User: The target is the peptide methionine sulfoxide reductase MsrA from Bacillota: MAEAFRKATFAGGCFWCMVKPFDSYDGIESVISGYTGGHTENPTYKEVCSETTGHYEAVQITYNPEIFSYKQLVEIFWQQIDPTDAGGQFHDRGDSYRPAIFYHDESQKETAEESKAELQASGRFTKPITVDILPAQTFYPAEEYHQDYYKKNPFHYMMYHKGSGRAAFIKNNWGDNQDESK

The starting design is a 72-residue helical minibinder: GEEELEEMFQRLWRILRPLGRREMDELLDEMEEEGQWEFVIDALNGDYESAERRFEAFEDKVRREVERRLRR

Predicted starting complex, target first:
Amino acid sequence: MAEAFRKATFAGGCFWCMVKPFDSYDGIESVISGYTGGHTENPTYKEVCSETTGHYEAVQITYNPEIFSYKQLVEIFWQQIDPTDAGGQFHDRGDSYRPAIFYHDESQKETAEESKAELQASGRFTKPITVDILPAQTFYPAEEYHQDYYKKNPFHYMMYHKGSGRAAFIKNNWGDNQDESK
Amino acid sequence: GEEELEEMFQRLWRILRPLGRREMDELLDEMEEEGQWEFVIDALNGDYESAERRFEAFEDKVRREVERRLRR
């Protein structure tokens, strides 16, 4: 049988910071920054930032589940975010920066719920894991400027990733071995 | 190196936070087009005295621009 690609959709705050490390693994076809979960069609970045559209900033990953499993994607996702923060992520506050998992089928829903329960039970975080697990909706790719932002704008990316506190949070909770290569 | 850069970026973030996300992005694009990120290159090369000097000038400019935009 030919390879069957699947989609996974995650919201973890600023979508500039959510492309790495996903895009570096074998089995990952693409990681696209965009908007989903809201009530407007074809939103722009400016509109989403105004917090009037209901959309989340998110990434959609196209992957080969024979090479890289959905469970592995969810485990990496936990490592990129503060999963106890329901009001945004780090210094990005508001509904558009809330973390969420958008499942595309019942198998993904079950895997995400099991992974969330395992994280809670692990004791790694003492506060409740509050990340919503929601059905996938239409995903609107963001403007081309926003795609692969860290490659195009390394200084801006450093500012957001290090300056917002995301880099330090990941290091403090997961160690240096979860950090990207330079 | 990286520790100095992280501290510099955290200082900038605190200055920029009062802007809305759109205005912050516009300011950062303007600063990049003006070549104001040279302090990063200096720091990566281990040239910390030059990096700090350039950063302080940049930080002052960002603070003034943020203040101007907030008074509107």

Where does it sit?

Advisor: Binder helix 1 lies along the target's Met158, Met159, Lys162 and Gly163 and reaches its His91. Helix 2 meets a more polar region around the target's Tyr45, Tyr97 and Tyr160, while helix 3 covers its Phe155 and His156. Every structure and binding outcome here is a computed prediction, not a measurement.

User: The first mutant changes Arg17 to Ser, Arg22 to Asp and Leu28 to His. Arg17 grazes target His91, Arg22 lies against the similarly charged Lys46, and Leu28 contacts His156. Would adopting it improve our binder?

Advisor: No, the prediction is a lateral change, so the start remains the incumbent, our best design so far. The mutant's pose is uncertain, leaving it unclear whether removing the charge repulsion offers anything.

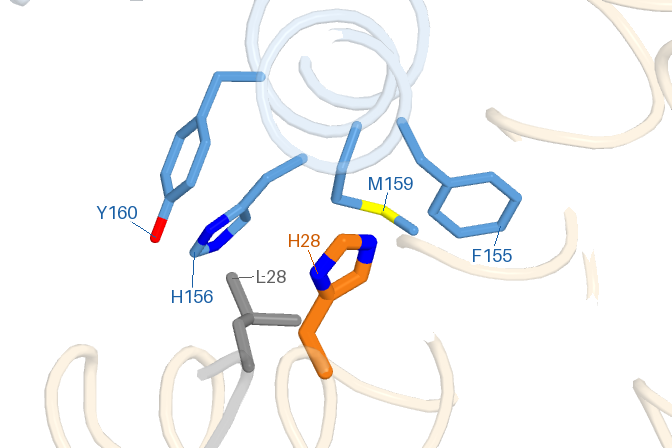
Leu28 to His near target Phe155, His156 and Met159, with the old side chain gray, the new one orange and target residues blue. In every panel, a dashed line is a polar contact in that particular model; the text follows the consensus of the predictions, so the two can differ.

User: Estimate the effect of Trp13 to Asn, Arg21 to Tyr and Asp25 to Trp. Trp13 spans target His91, Met159 and Tyr160, Arg21 hydrogen-bonds to Tyr45 and Tyr97, and Asp25 to Tyr160.

Advisor: They likely impair binding, and the incumbent stays. No reliable pose emerges, but giving up a broad ring and polar anchors together is plausibly costly.

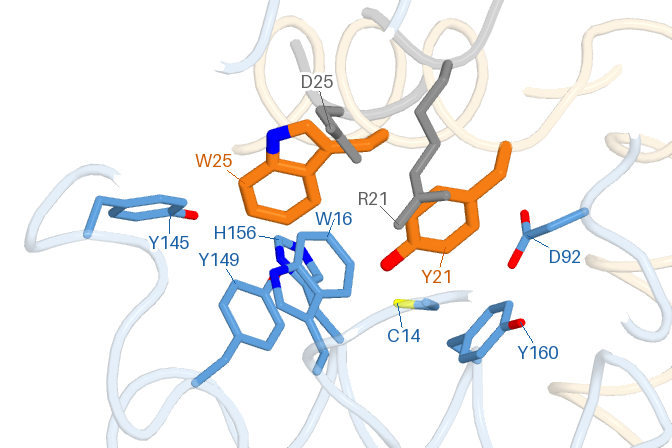
Arg21 to Tyr and Asp25 to Trp near target Trp16, Asp92 and Tyr160.

User: Do Glu6 to Trp and Glu32 to Leu tend to improve or spoil binding? Glu6 brushes target Lys162, and Glu32 hydrogen-bonds to His156.

Advisor: They tend to spoil predicted binding and are dropped. Leucine's side chain cannot hydrogen-bond, but without a dependable pose the cause stays open.

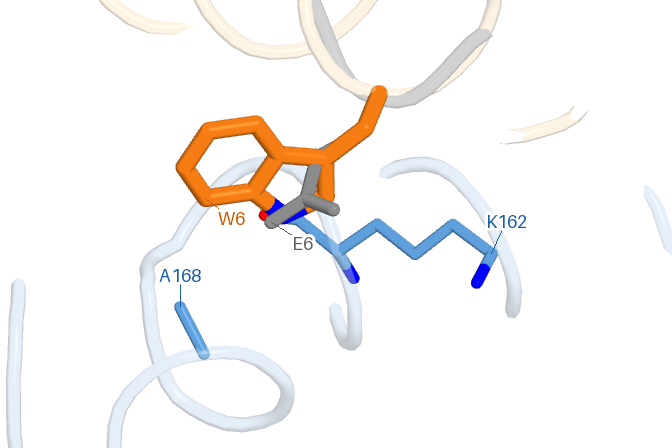
Glu6 to Trp, overlaid on the earlier pose, near target Lys162 and Ala168.

User: Following Phe9 to Ala and Trp13 to Met, how does the binder compare? Phe9 rests on target Met158 and Met159, and Trp13 adds a His91 hydrogen bond to its broad packing.

Advisor: It is predicted to bind better and becomes the incumbent. Ala9 touches target Phe155 and both methionines, while Met13 meets His91, Gly163 and Ser164. Binder Leu16 leaves Met159, but Leu5 gains Phe155 and Met158, and Glu6 forms a salt bridge with Lys162. Smaller side chains may let helix 1 settle closer, though neither replacement can be credited alone.

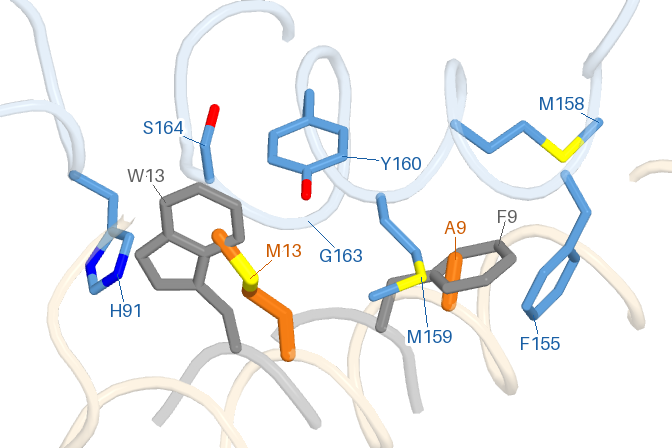
Trp13 to Met and Phe9 to Ala near target His91, Phe155 and Met159.

User: Would Leu28 to Val with Glu32 to His be an upgrade? Leu28 touches target His156 and Met159, while Glu32 now only skims His156 and its surroundings.

Advisor: No, it is a lateral move in the predictions, so the incumbent holds. Both new residues touch His156, perhaps offsetting valine's lost reach to Met159.

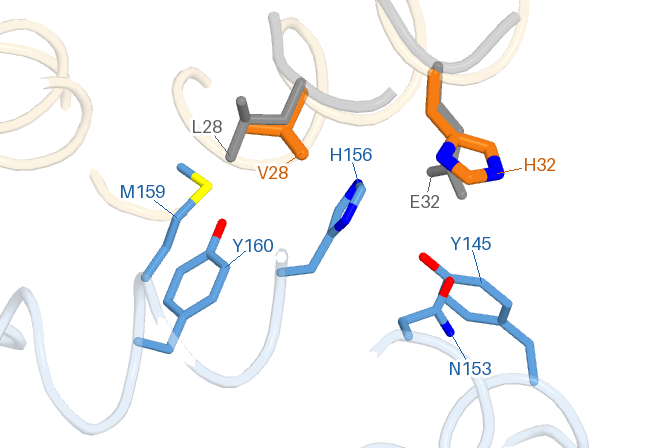
Leu28 to Val and Glu32 to His near target His156 and Met159.

User: Estimate what Leu5 to Ser and Leu12 to Met do. Leu5 covers target Phe155 and Met158, and Leu12 meets Met159.

Advisor: They are expected to impair binding greatly and are discarded. The pose is unresolved, but a small polar serine may leave that greasy patch uncovered.

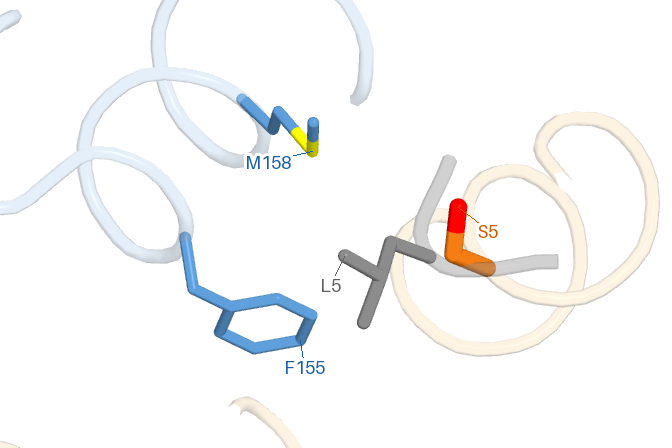
Leu5 to Ser, overlaid on the earlier pose, near target Phe155 and Met158.

User: Do Glu6 to Tyr, Asp29 to Glu and Val40 to Met help or hurt? Glu6 pairs with target Lys162, Asp29 has no stable partner, and Val40 touches Phe155.

Advisor: They tend to hurt modelled binding, so the incumbent stays. Tyr6 touches Lys162 without a salt bridge, Glu29 remains free, and Met40 keeps Phe155, which binder Leu5 loses. The missing charge pair may contribute.

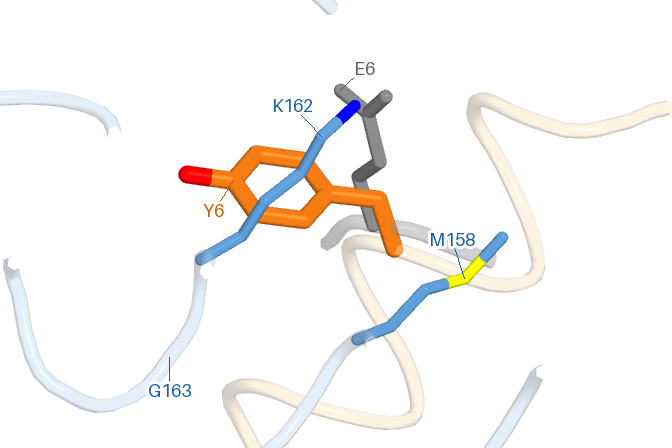
Glu6 to Tyr near target Met158, Lys162 and Gly163.

User: How does the binder compare after Asp29 to Arg and Glu32 to Thr? Asp29 is unengaged, and Glu32 grazes target Tyr145, Asn153 and His156.

Advisor: It is predicted to bind worse and is set aside. Thr32 hydrogen-bonds to His156, Arg29 brushes Tyr145, and binder Met13 trades His91 for Met159 and Tyr160. These contacts do not clearly explain the decline.

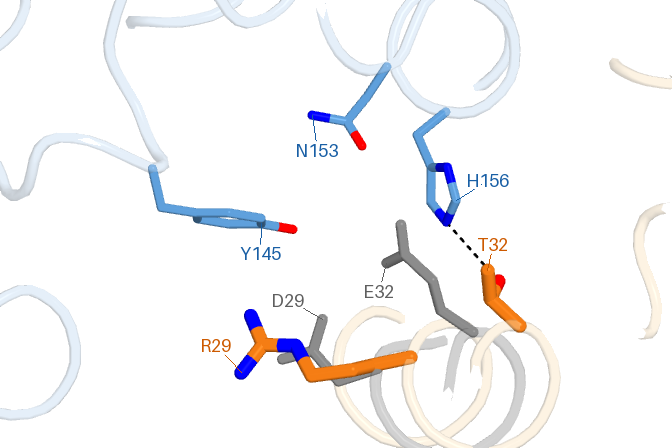
Glu32 to Thr and Asp29 to Arg near target Tyr145, Asn153 and His156.

User: Would switching to Ala9 to Phe with Met24 to Phe improve things? Ala9 sits against target Phe155, Met158 and Met159, and Met24 against Tyr160.

Advisor: No, that is a predicted setback, and the incumbent remains. There is no trustworthy pose, though restoring the ring at position 9 could crowd helix 1 away from the target.

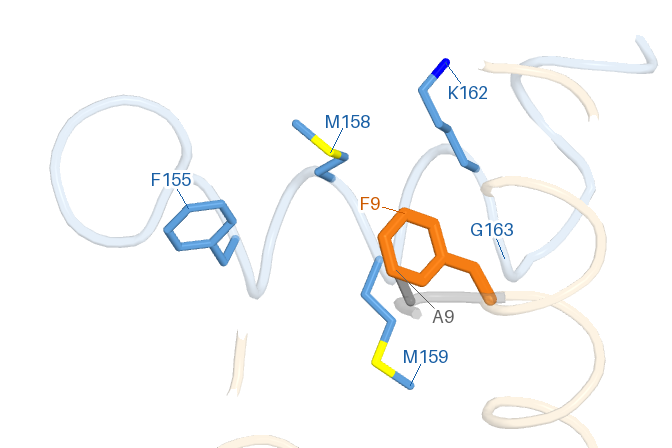
Ala9 to Phe near target Phe155, Met158 and Met159.

User: Estimate the effect of Arg54 to Tyr and Asp60 to Ala, both on helix 4 without lasting target contacts.

Advisor: They likely impair binding and are not kept. Neither new residue engages the target. Binder Met13 gains target Met159 and Asp25 loses a hydrogen bond to Tyr45, but the link to these remote replacements is unclear.

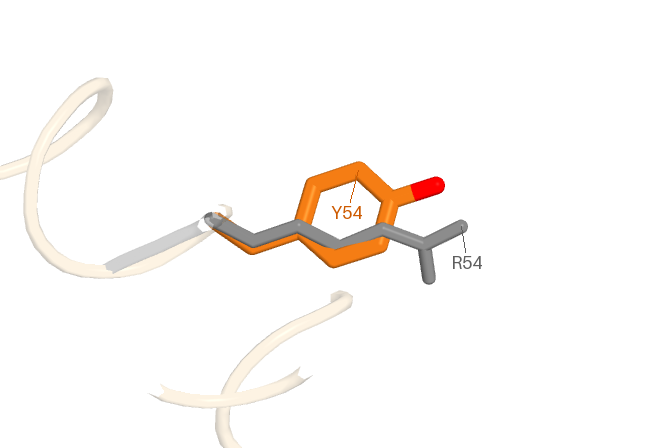
Arg54 to Tyr, with the old binder overlaid on the new pose and no target residue close enough to draw.

User: Do Gln10 to Met and Trp37 to Phe tend to improve or spoil binding? Gln10 skims target Lys162 and Gly163, and Trp37 covers Phe155 and His156.

Advisor: They improve predicted binding greatly, giving a new incumbent. Met10 settles on Gly163, and Phe37 keeps the tryptophan's partners. Binder Glu2 gains Met158, while Met24 and the Leu19 backbone engage His91. Methionine may suit the surface that glycine leaves open, and a smaller ring may fit more easily, but their shares cannot be separated.

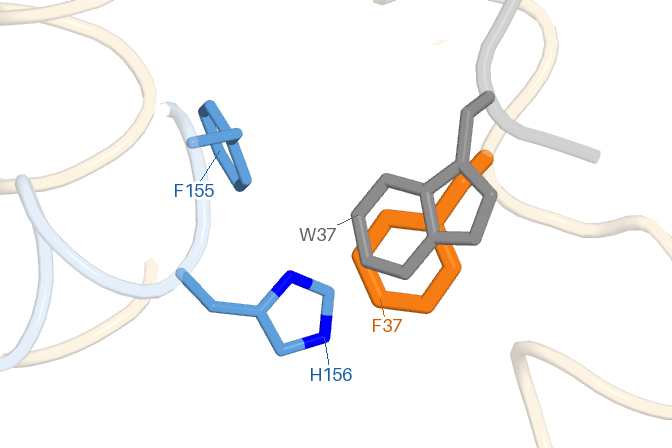
Trp37 to Phe near target Phe155 and His156.

User: Following Gln36 to Glu and Phe39 to Trp, how does binding compare? Gln36 has no regular partner, and Phe39 leans on target Phe155.

Advisor: It is computed to be far worse, so the incumbent stands. Glu36 stays free, Trp39 only grazes Met158, and the binder shifts, its Leu5 and Met8 leaving Phe155 as helix 1 gains contacts with Lys162. The larger ring may disrupt the cluster around Phe155.

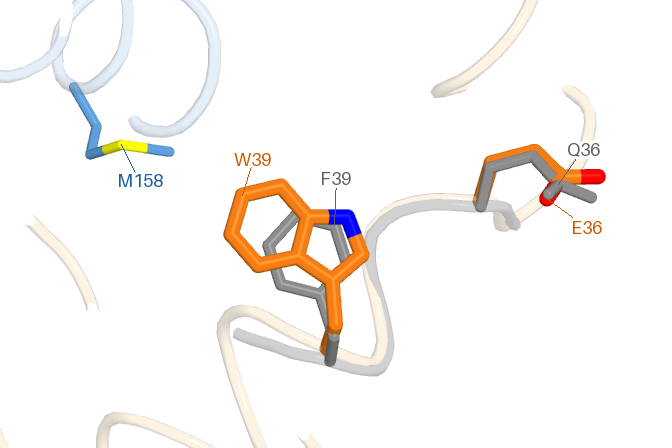
Phe39 to Trp and Gln36 to Glu with target Met158, the old binder overlaid on the new pose.

User: Would adopting Arg22 to Leu and Met24 to Arg be an improvement? Arg22 touches target Ser50, and Met24 touches His91 and Tyr160.

Advisor: No, the predicted change is lateral, and neither is kept. Leu22 meets target Lys46 and Cys49. Arg24 forms a salt bridge with Asp92 and hydrogen-bonds to Tyr160 and the His91 backbone. Binder Arg17 and Leu19 lose hydrogen bonds, however, which may cancel the gains.

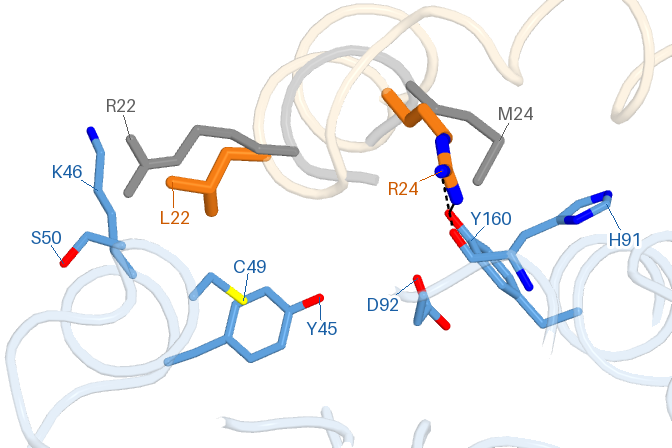
Met24 to Arg and Arg22 to Leu near target Lys46, Cys49, His91 and Asp92.

User: Estimate what Glu2 to Asp and Glu6 to Thr do. Glu2 rests on target Met158, and Glu6 pairs with Lys162.

Advisor: They are expected to impair binding, so the incumbent stays. Both shorter side chains scarcely reach the target and the salt bridge disappears, suggesting that length and charge matter here.

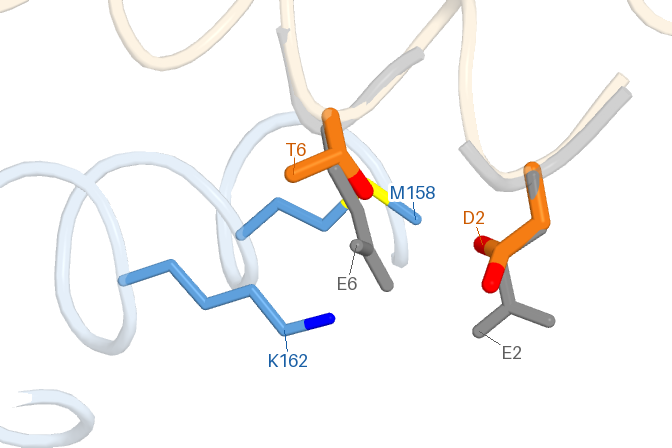
Glu6 to Thr and Glu2 to Asp near target Met158 and Lys162.

User: Do Leu12 to Ile, Arg17 to Ser and Met24 to Arg help or hurt? Leu12 contacts target Phe155 and Met159, Arg17 contacts His91 and the Gly163 backbone, and Met24 contacts His91 and Tyr160.

Advisor: They tend to help predicted binding, and this mutant becomes the incumbent. Ile12 keeps its partners, Ser17 keeps His91, and Arg24 again engages Asp92, His91 and Tyr160. Binder Leu16 regains Met159, and Arg21 hydrogen-bonds to Tyr160 in place of Asp25. Since Arg24 brings no net gain alongside Leu22, either its value depends on context or the other replacements supply the benefit.

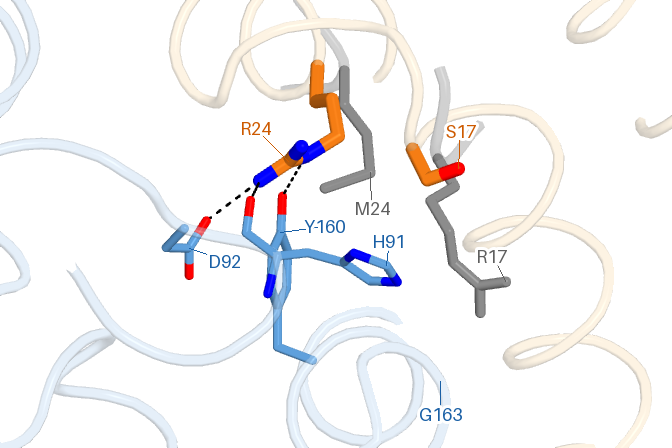
Met24 to Arg and Arg17 to Ser near target His91, Asp92, Tyr160 and Gly163.

User: After Glu6 to Thr and Met13 to Phe, how does the binder compare? Glu6 contacts target Met158 and Lys162, and Met13 lies among His91, Met159, Tyr160 and Gly163.

Advisor: It is predicted to bind worse and is dropped. Phe13 keeps those partners and adds Ser164, but Thr6 lacks the salt bridge, and binder Arg21 and Arg24 lose their Tyr160 hydrogen bonds. Either loss could be responsible.

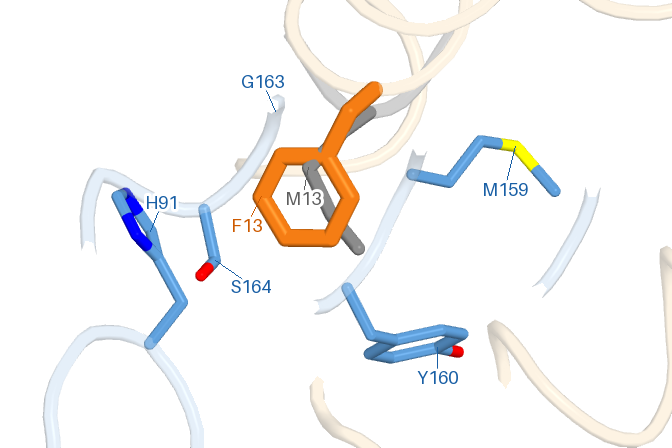
Met13 to Phe near target His91, Met159, Tyr160 and Ser164.

User: Which design is best overall?

Advisor: The one combining Phe9 to Ala, Gln10 to Met, Leu12 to Ile, Trp13 to Met, Arg17 to Ser, Met24 to Arg and Trp37 to Phe. It has a confidently modelled interface and is predicted to bind far better than the start.

Its sequence is: GEEELEEMAMRIMRILSPLGRRERDELLDEMEEEGQFEFVIDALNGDYESAERRFEAFEDKVRREVERRLRR

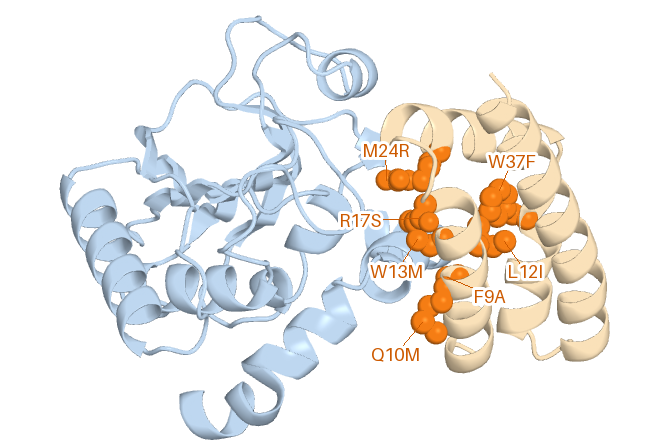
The whole final complex, with the target pale blue, the binder pale orange and side chains that differ from the start as orange spheres.

User: What does this target want from a binder?

Advisor: The predictions favor closely fitted hydrophobic cover over the target's Phe155, His156, Met158 and Met159. The binder supplies it with a small Ala9, nonpolar Leu5, Met8, Ile12, Leu16, Leu28 and Val40, and the rings of Phe37 and Phe39. Flexible methionines at binder positions 10 and 13 cover target Gly163.

Around that patch, they favor complementary polar groups: binder Glu6 for target Lys162, Arg21 and Arg24 for Asp92 and Tyr160, Asp25 for Tyr45, and Asp29 for Lys46.

They disfavor mutants that give up Glu6, put a small polar residue at position 5, or add bulk at 9, 13 or 39. Those replacements all come with others, so each preference is an inference, and new contacts alone do not guarantee better predicted binding.